The starting design is a 63-residue minibinder modelled with two helices lying against its target, a DNA repair protein MmcB-related protein from Maricaulis.

Target sequence: MDLSDVASDRNPQIDDAQALMRGAARLLWQMGFSAIPEFSLPDGRRADLAAIGRKGEITIIEVKSGLADFRADHKWTDYTGYCERIYFAVSQRFPHEVIPEHAGLIIADGFGGAIVRESPVLTLAPARRKALTLRFARAAADRLMRVGEGEQAGYSVDGS

Starting design: NSSGLDDEEEAEKQFQLRFLRNMLAFLNGLYAHYKRNGDKKQMKIIAKFMTIIEDKIRKKEAE

The predicted pose of the binder on its target:
């Protein structure tokens, strides 16, 4: 039985925000995007997923695990100044009709996803794209170095 | 007429088709899951999304 057949273990935990982020990230990877979670934006907000495509295009994905989560986020439109495309990633059980039509829609679970509504293409000034790309690269590089430090067994980190 | 631009356009078309088919495979897996569980409501919702992706594939193939 392959991994697709373990879908019988799909339960309510597969619909949680962490599972949705995994599935959305896998979808982005299949699209040829490089993604990082919890991407800090210049205005202090933090996107659930940010991704850079093969041509440098920037996509933001916001994960919503339920209606309360969605309704509490009245400021999601603030992300539109930092990307060319924006999506909400939700489970199939989510009442997706409430997701605004001027955002894209991804159906996901812990194993993957599908874009069922395309995001409109938003304007992103070239200078802002350049700055966000640098920010993304620095964030990714810093996180990579922290992972390497955590994998060193038997050594203490002096002074920290 | 297999110039570099025409080849690049065809390669992008084939990449997009692979991506669309991967999404369809994901939805098909969800459909099979809910079919095994007898969840007809979720099966109908997934089938609607599958139709959307299938239409995109047909349109892309016709280009």
């Amino acid at each position: 039985m392959d991994l697709s057949d373990v879908a019988s273990d799909r339960n309510p935990q597969i619909d949680d925000a962490q599972a949705l982020m995994r599935g959305a990230a896998r979808l982005l990877w299949q699209m040829g995007f490089s993604a990082i979670p919890e991407f800090s934006l210049p205005d202090g907000r933090r996107a659930d997923l940010a991704a850079i495509g093969r041509k440098g295009e920037i996509t933001i994905i916001e994960v919503k695990s339920g209606l309360a989560d969605f309704r509490a986020d009245h400021k999601w439109t603030d992300y539109t100044g930092y990307c060319e495309r924006i999506y909400f990633a939700v489970s199939q059980r989510f009442p997706h009709e409430v997701i605004p039509e001027h955002a894209g829609l991804i159906i996901a679970d812990g194993f993957g996803g599908a874009i069922v509504r395309e995001s409109p293409v938003l304007t992103l000034a070239p200078a802002r794209r350049k700055a966000l790309t640098l920010r993304f690269a620095r964030a990714a590089a810093d996180r990579l170095m922290r992972v390497g430090e955590g994998e060193q067994a038997g050594y203490s980190v002096d002074g920290s | 007429n297999s110039s570099g631009l025409d080849d690049e356009e065809e390669a992008e078309k084939q990449f997009q088709l692979r991506f669309l088919r991967n999404m369809l495979a994901f939805l098909n897996g969800l459909y099979a899951h809910y079919k095994r569980n007898g969840d007809k409501k979720q099966m109908k919702i997934i089938a609607k999304f599958m139709t959307i992706i299938e239409d995109k594939i047909r349109k892309k193939e016709a280009e």

On the binder's first helix, Glu12 forms a salt bridge with target Arg54, while Phe15, Phe19 and Met23 cover a hydrophobic patch around target Leu27, Met31 and Ile115. Binder Phe26 and Leu27 rest on the target's strands. Tyr34 joins Gln42, Ile45 and Ile46 of the second helix around target Gln92, a loop residue. Further along, binder Phe49 meets target His96, Ile107 and Val116, and binder Lys56 pairs with target Glu118.

All structures here are computer models, and every effect on binding is predicted from them, not measured. Each round alters the current lead, the best design so far.

Round 1. Does Gly29→Glu in the binder help or hurt?

Prediction: It hurts. Gly29, on the first helix, has no consistent contact with the target, and the variant cannot be placed reliably. The contacts therefore do not explain the loss.

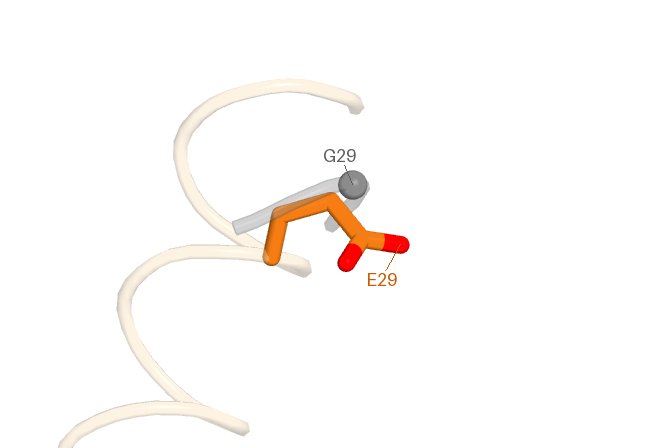
Gly29→Glu, with the old residue gray and the new one orange; target residues, blue in these close-ups, are too distant to appear here. Only one of the repeated predictions is pictured each time, with dashes for its possible hydrogen bonds; only those that persist from model to model count as bonds in the text.

Round 2. Does the Glu12→Arg variant show enhanced affinity over the current lead?

Prediction: No, greatly diminished. Glu12 pairs with the positive charge of target Arg54. Arginine would turn that attraction into repulsion, a likely cause of the loss, although the variant yields no dependable model of the complex.

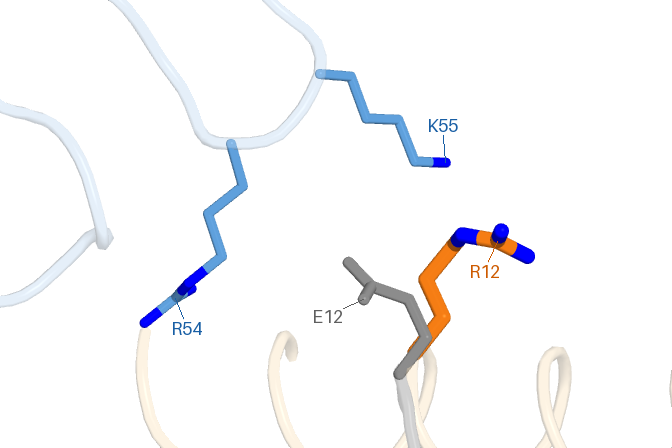
Glu12→Arg beside target Arg54 and Lys55.

Round 3. Briefly: what does Phe49→Gln do to binding?

Prediction: It impairs it. The phenylalanine ring lies against target His96, Ile107 and Val116. The variant's position is uncertain, but a polar amide is probably a poor replacement on this largely hydrophobic surface.

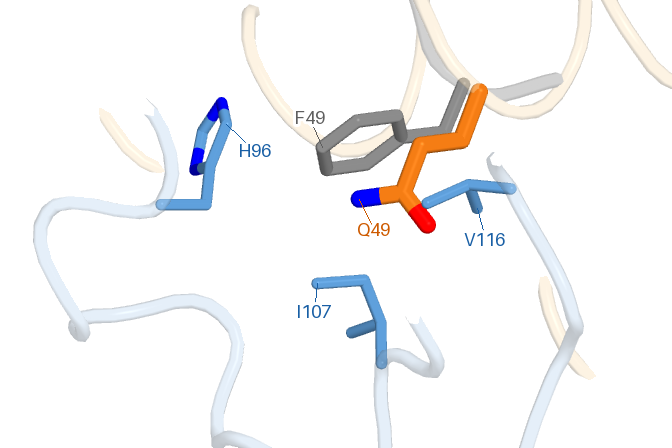
Phe49→Gln, overlaid on the earlier design's pose, with target His96, Ile107 and Val116.

Round 4. Compare the variant carrying Met23→Val, Phe26→Met and Ile46→Glu with the current lead: which binds the target more tightly?

Prediction: The current lead, by a wide margin. Met23 reaches target Leu27, Ala114 and Ile115, Phe26 spreads across the strands, and Ile46 touches target Gln92. The variant finds no convincing placement. Lost hydrophobic packing and a new charge could both matter, but no single substitution can be blamed.

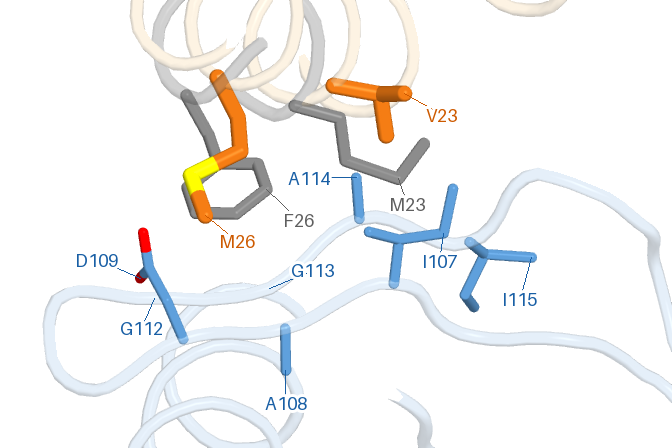
Phe26→Met and Met23→Val with target Ile107 to Asp109 and Gly112 to Ile115.

Round 5. Does Gln42→Arg help or hurt?

Prediction: It hurts. Binder Gln42 nestles against target Gln92 and hydrogen-bonds to it, partly through backbone atoms. No trustworthy arrangement emerges for the variant. The longer arginine may spoil the hydrogen-bond geometry, and its charge may be unwelcome near target Arg93.

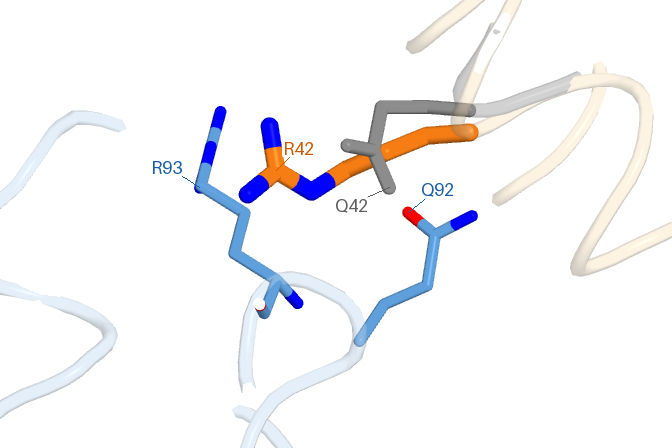
Gln42→Arg, overlaid on the earlier design's pose, with target Gln92 and Arg93.

Round 6. Does the binder's Leu27→Asp variant show enhanced affinity over the current lead?

Prediction: No, sharply diminished. This leucine sits against target Ala114, whose methyl group offers nothing to a charge. Burying aspartate there would presumably be costly, though where the variant sits is unresolved.

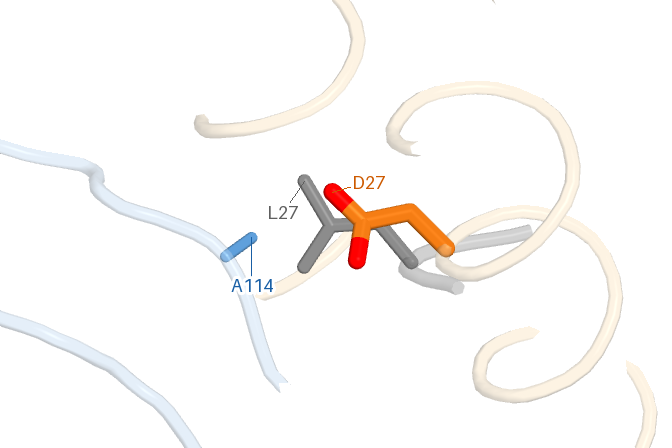
Binder Leu27→Asp, overlaid on the earlier design's pose, with target Ala114.

Round 7. Briefly: how does Ile46→Arg affect binding?

Prediction: It impairs it severely. Ile46 faces target Gln92 from the second helix. The variant cannot be positioned with confidence, so it is only an inference that a long, charged side chain crowds this loop.

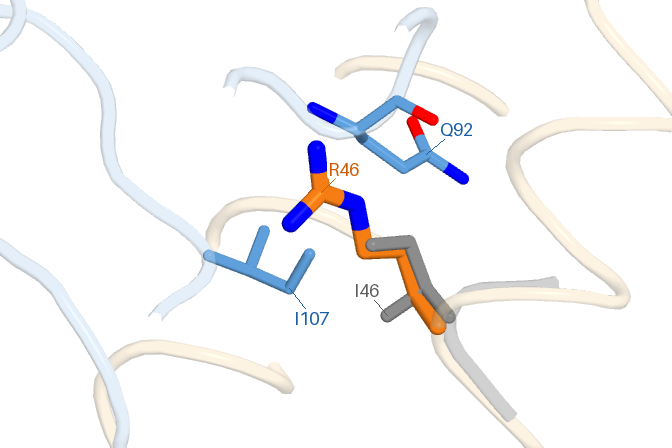
Ile46→Arg, overlaid on the earlier design's pose, with target Gln92 and Ile107.

Round 8. Compare the Gln42→Trp variant with the current lead: which binds more tightly?

Prediction: The current lead does. Tryptophan lacks the amide that Gln42 presents to target Gln92, and the variant has no well-defined binding mode. Since arginine also loses here, the position seems to suit glutamine's size and hydrogen bonding better than extra bulk.

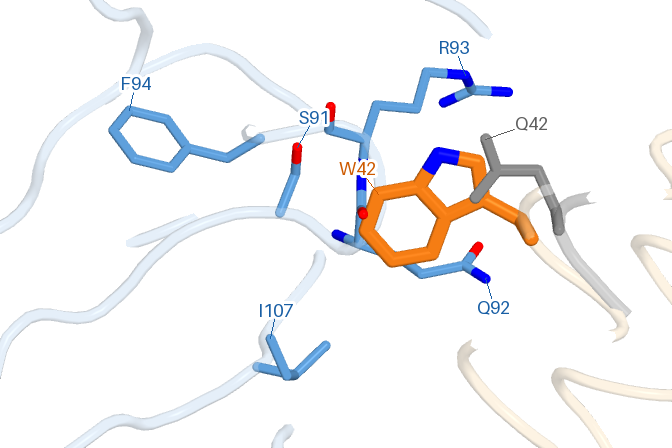
Gln42→Trp, overlaid on the earlier design's pose, with target Ser91 to Phe94 and Ile107.

Round 9. Do the binder substitutions Glu12→Asp, Leu27→Glu and Gln42→His together help or hurt?

Prediction: They hurt badly. The original residues contact target Arg54, Ala114 and Gln92, respectively, and the variant gives no reliable contacts to compare. Aspartate shortens the reach of the acid, glutamate brings charge to a nonpolar contact, and histidine changes the hydrogen-bonding group. Their separate effects are unknown.

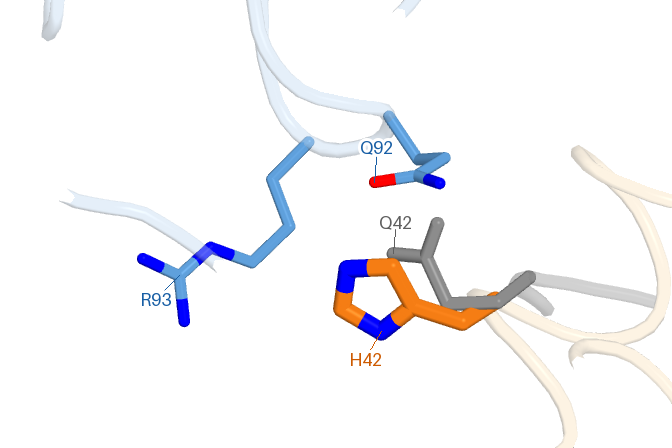
Gln42→His beside target Gln92 and Arg93.

Round 10. Does the Phe26→Trp variant show enhanced affinity over the current lead?

Prediction: Yes, enhanced, and it replaces the starting design as the current lead. Both rings cover target Ile107, Ala108, Asp109, Gly112, Gly113 and Ala114, where small residues leave room for a flat aromatic group. Tryptophan adds a hydrogen bond to Asp109, which plausibly accounts for the gain.

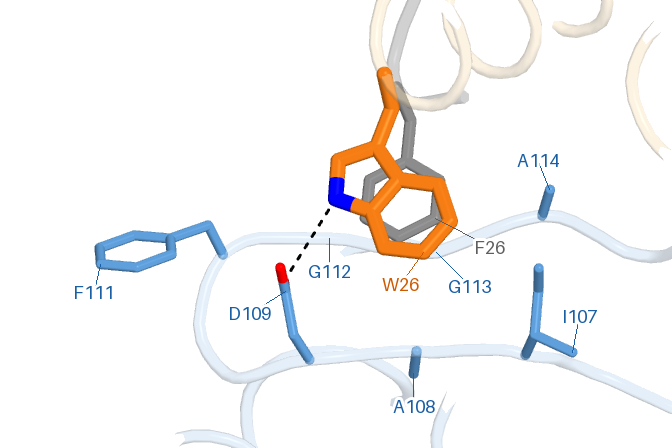
Phe26→Trp with target Ile107 to Asp109 and Phe111 to Ala114.

Round 11. Briefly: what does Phe19→Arg do to binding?

Prediction: It has no appreciable effect, and Phe19 stays. In the current lead, this ring touches target Leu27, Gln30 and Met31. Arginine keeps the Met31 contact and forms a salt bridge with target Glu118, perhaps offsetting the packing it gives up.

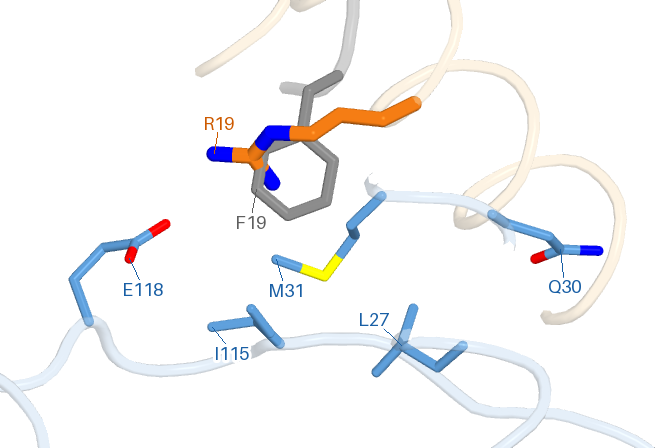
Phe19→Arg with target Leu27, Gln30, Met31, Ile115 and Glu118.

Round 12. Compare the binder's Leu27→Phe variant with the current lead: which binds more tightly?

Prediction: The current lead does. Leucine contacts target Ala114, whereas phenylalanine also reaches Ile107 and Val116. The added contacts do not explain the loss, though the rigid ring may fit the space less comfortably.

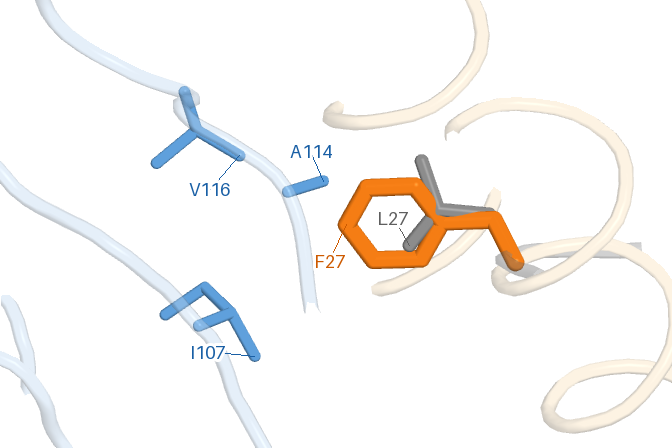
Binder Leu27→Phe with target Ile107, Ala114 and Val116.

Round 13. Does Phe49→Trp help or hurt?

Prediction: Neither, so Phe49 is retained. Tryptophan preserves the packing against target His96, Ile107 and Val116 and extends to Gln92. Taken with the glutamine result, this suggests that a large hydrophobic ring matters here and that phenylalanine is already big enough.

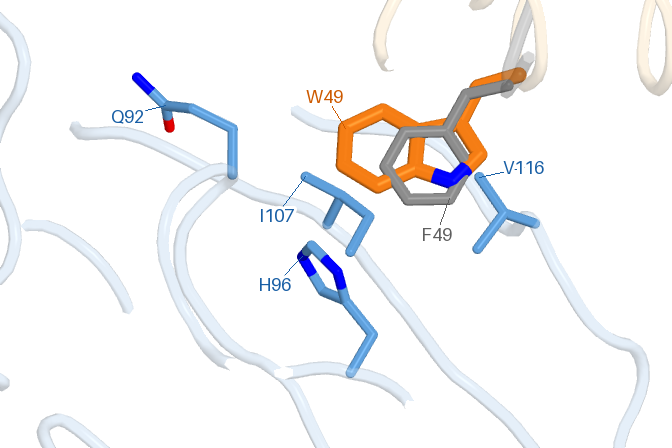
Phe49→Trp with target Gln92, His96, Ile107 and Val116.

Round 14. Does the Trp26→Asn variant show enhanced affinity over the current lead?

Prediction: No, comparable, and Trp26 stays. Asparagine gives up the strand packing and the hydrogen bond to target Asp109, and only grazes target Gln92. However, the binder sits differently in this model, so the tie does not show that asparagine can do the ring's job in the original arrangement.

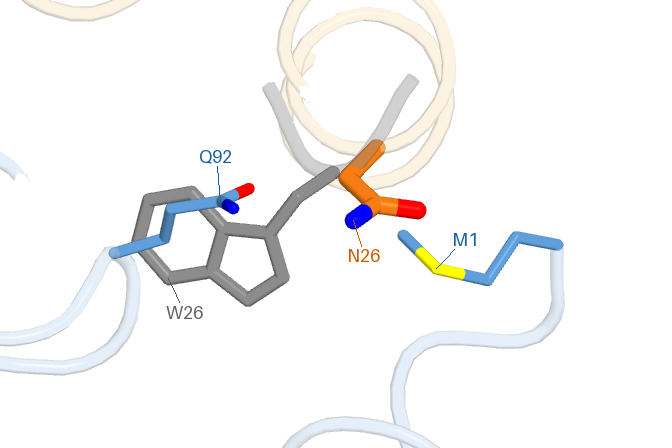
Trp26→Asn, with the old binder overlaid on the new pose, near target Met1 and Gln92.

Round 15. Briefly: how does Ile46→Ser affect binding?

Prediction: It improves it greatly, and the variant becomes the current lead. In the preceding lead, Ile46 only brushes target Gln92, whereas serine hydrogen-bonds to it. Binder Gln42 also recovers the hydrogen bonds to Gln92 seen in the starting design. A small polar residue may let the helix settle against this loop in a way that isoleucine and arginine do not.

Elsewhere, binder Met23 gains contact with target Met31, while Phe19 loses target Leu27 and Tyr34 loses its packing against Gln92.

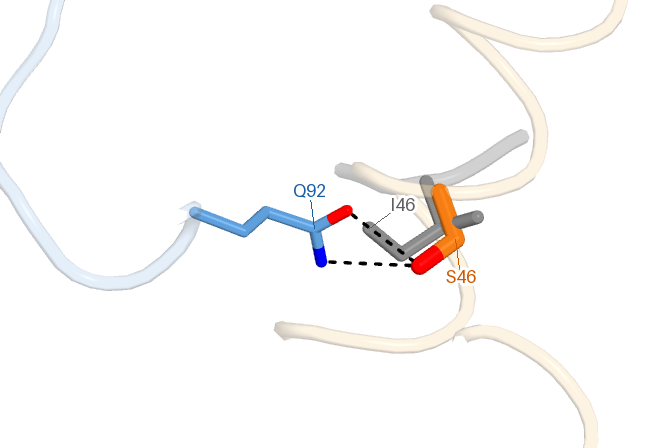
Ile46→Ser beside target Gln92.

Round 16. Compare the variant carrying Phe19→Ala, Trp26→Phe and Asn37→Glu with the current lead: which binds more tightly?

Prediction: The variant, and all three substitutions are kept. Ala19 still touches target Met31. Phe26 covers the same strand residues as tryptophan, without the hydrogen bond to Asp109. Asn37, on the first helix, scarcely reaches target Gln13, whereas Glu37 forms a salt bridge with target Arg93. Binder Asn22 also gains contact with target Gln30. The new charge pair may contribute, but no variant isolates it.

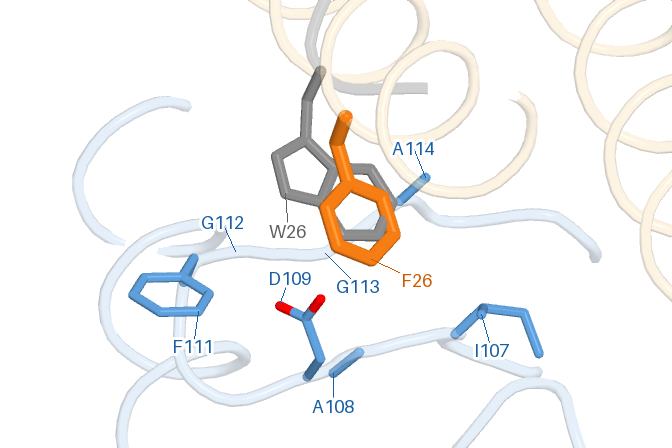
Trp26→Phe with target Ile107 to Asp109 and Phe111 to Ala114.

The round 16 variant is the best of the series, with a confidently modelled interface and far better predicted binding than the starting design. It differs from the start by Phe19→Ala, Asn37→Glu and Ile46→Ser.

Final design: NSSGLDDEEEAEKQFQLRALRNMLAFLNGLYAHYKREGDKKQMKISAKFMTIIEDKIRKKEAE

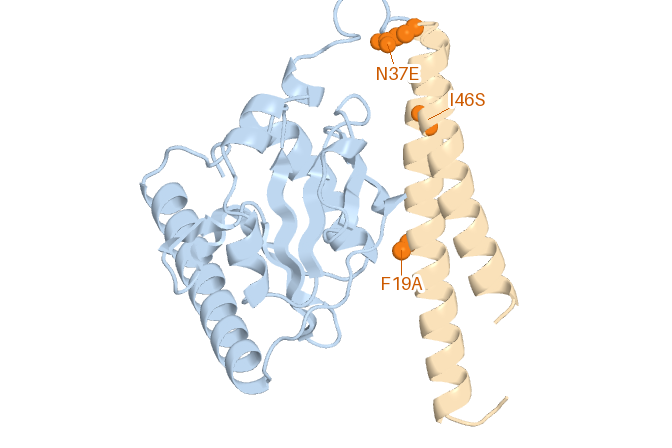
The whole final complex, with the target pale blue, the binder pale orange and the side chains that differ from the start as orange spheres.

Against this target, the predictions favor a hydrophobic center on the strands. That means an aromatic ring at binder position 49 and leucine at 27, with Met23 and Phe15 extending the packing toward target Met31. In this binding arrangement, position 26 suits a flat ring: tryptophan beats phenylalanine as a single substitution, although the best design carries phenylalanine. Position 19 is more tolerant, accepting arginine alone and alanine in combination.

At the target's Gln92 loop, the predictions favor compact hydrogen-bonding partners, namely glutamine at binder position 42 and especially serine at 46. Around the edges, the best model pairs opposite charges: binder Glu12 with target Arg54, binder Glu37 and Asp39 with target Arg93, and binder Lys56 with target Glu118. Of these, only Glu12 is tested by a single substitution.

The binder changes to avoid, by these predictions, are charge reversal at 12, an acid or phenylalanine at 27, glutamate at 29, bulky replacements at 42, arginine at 46 and glutamine in place of the ring at 49.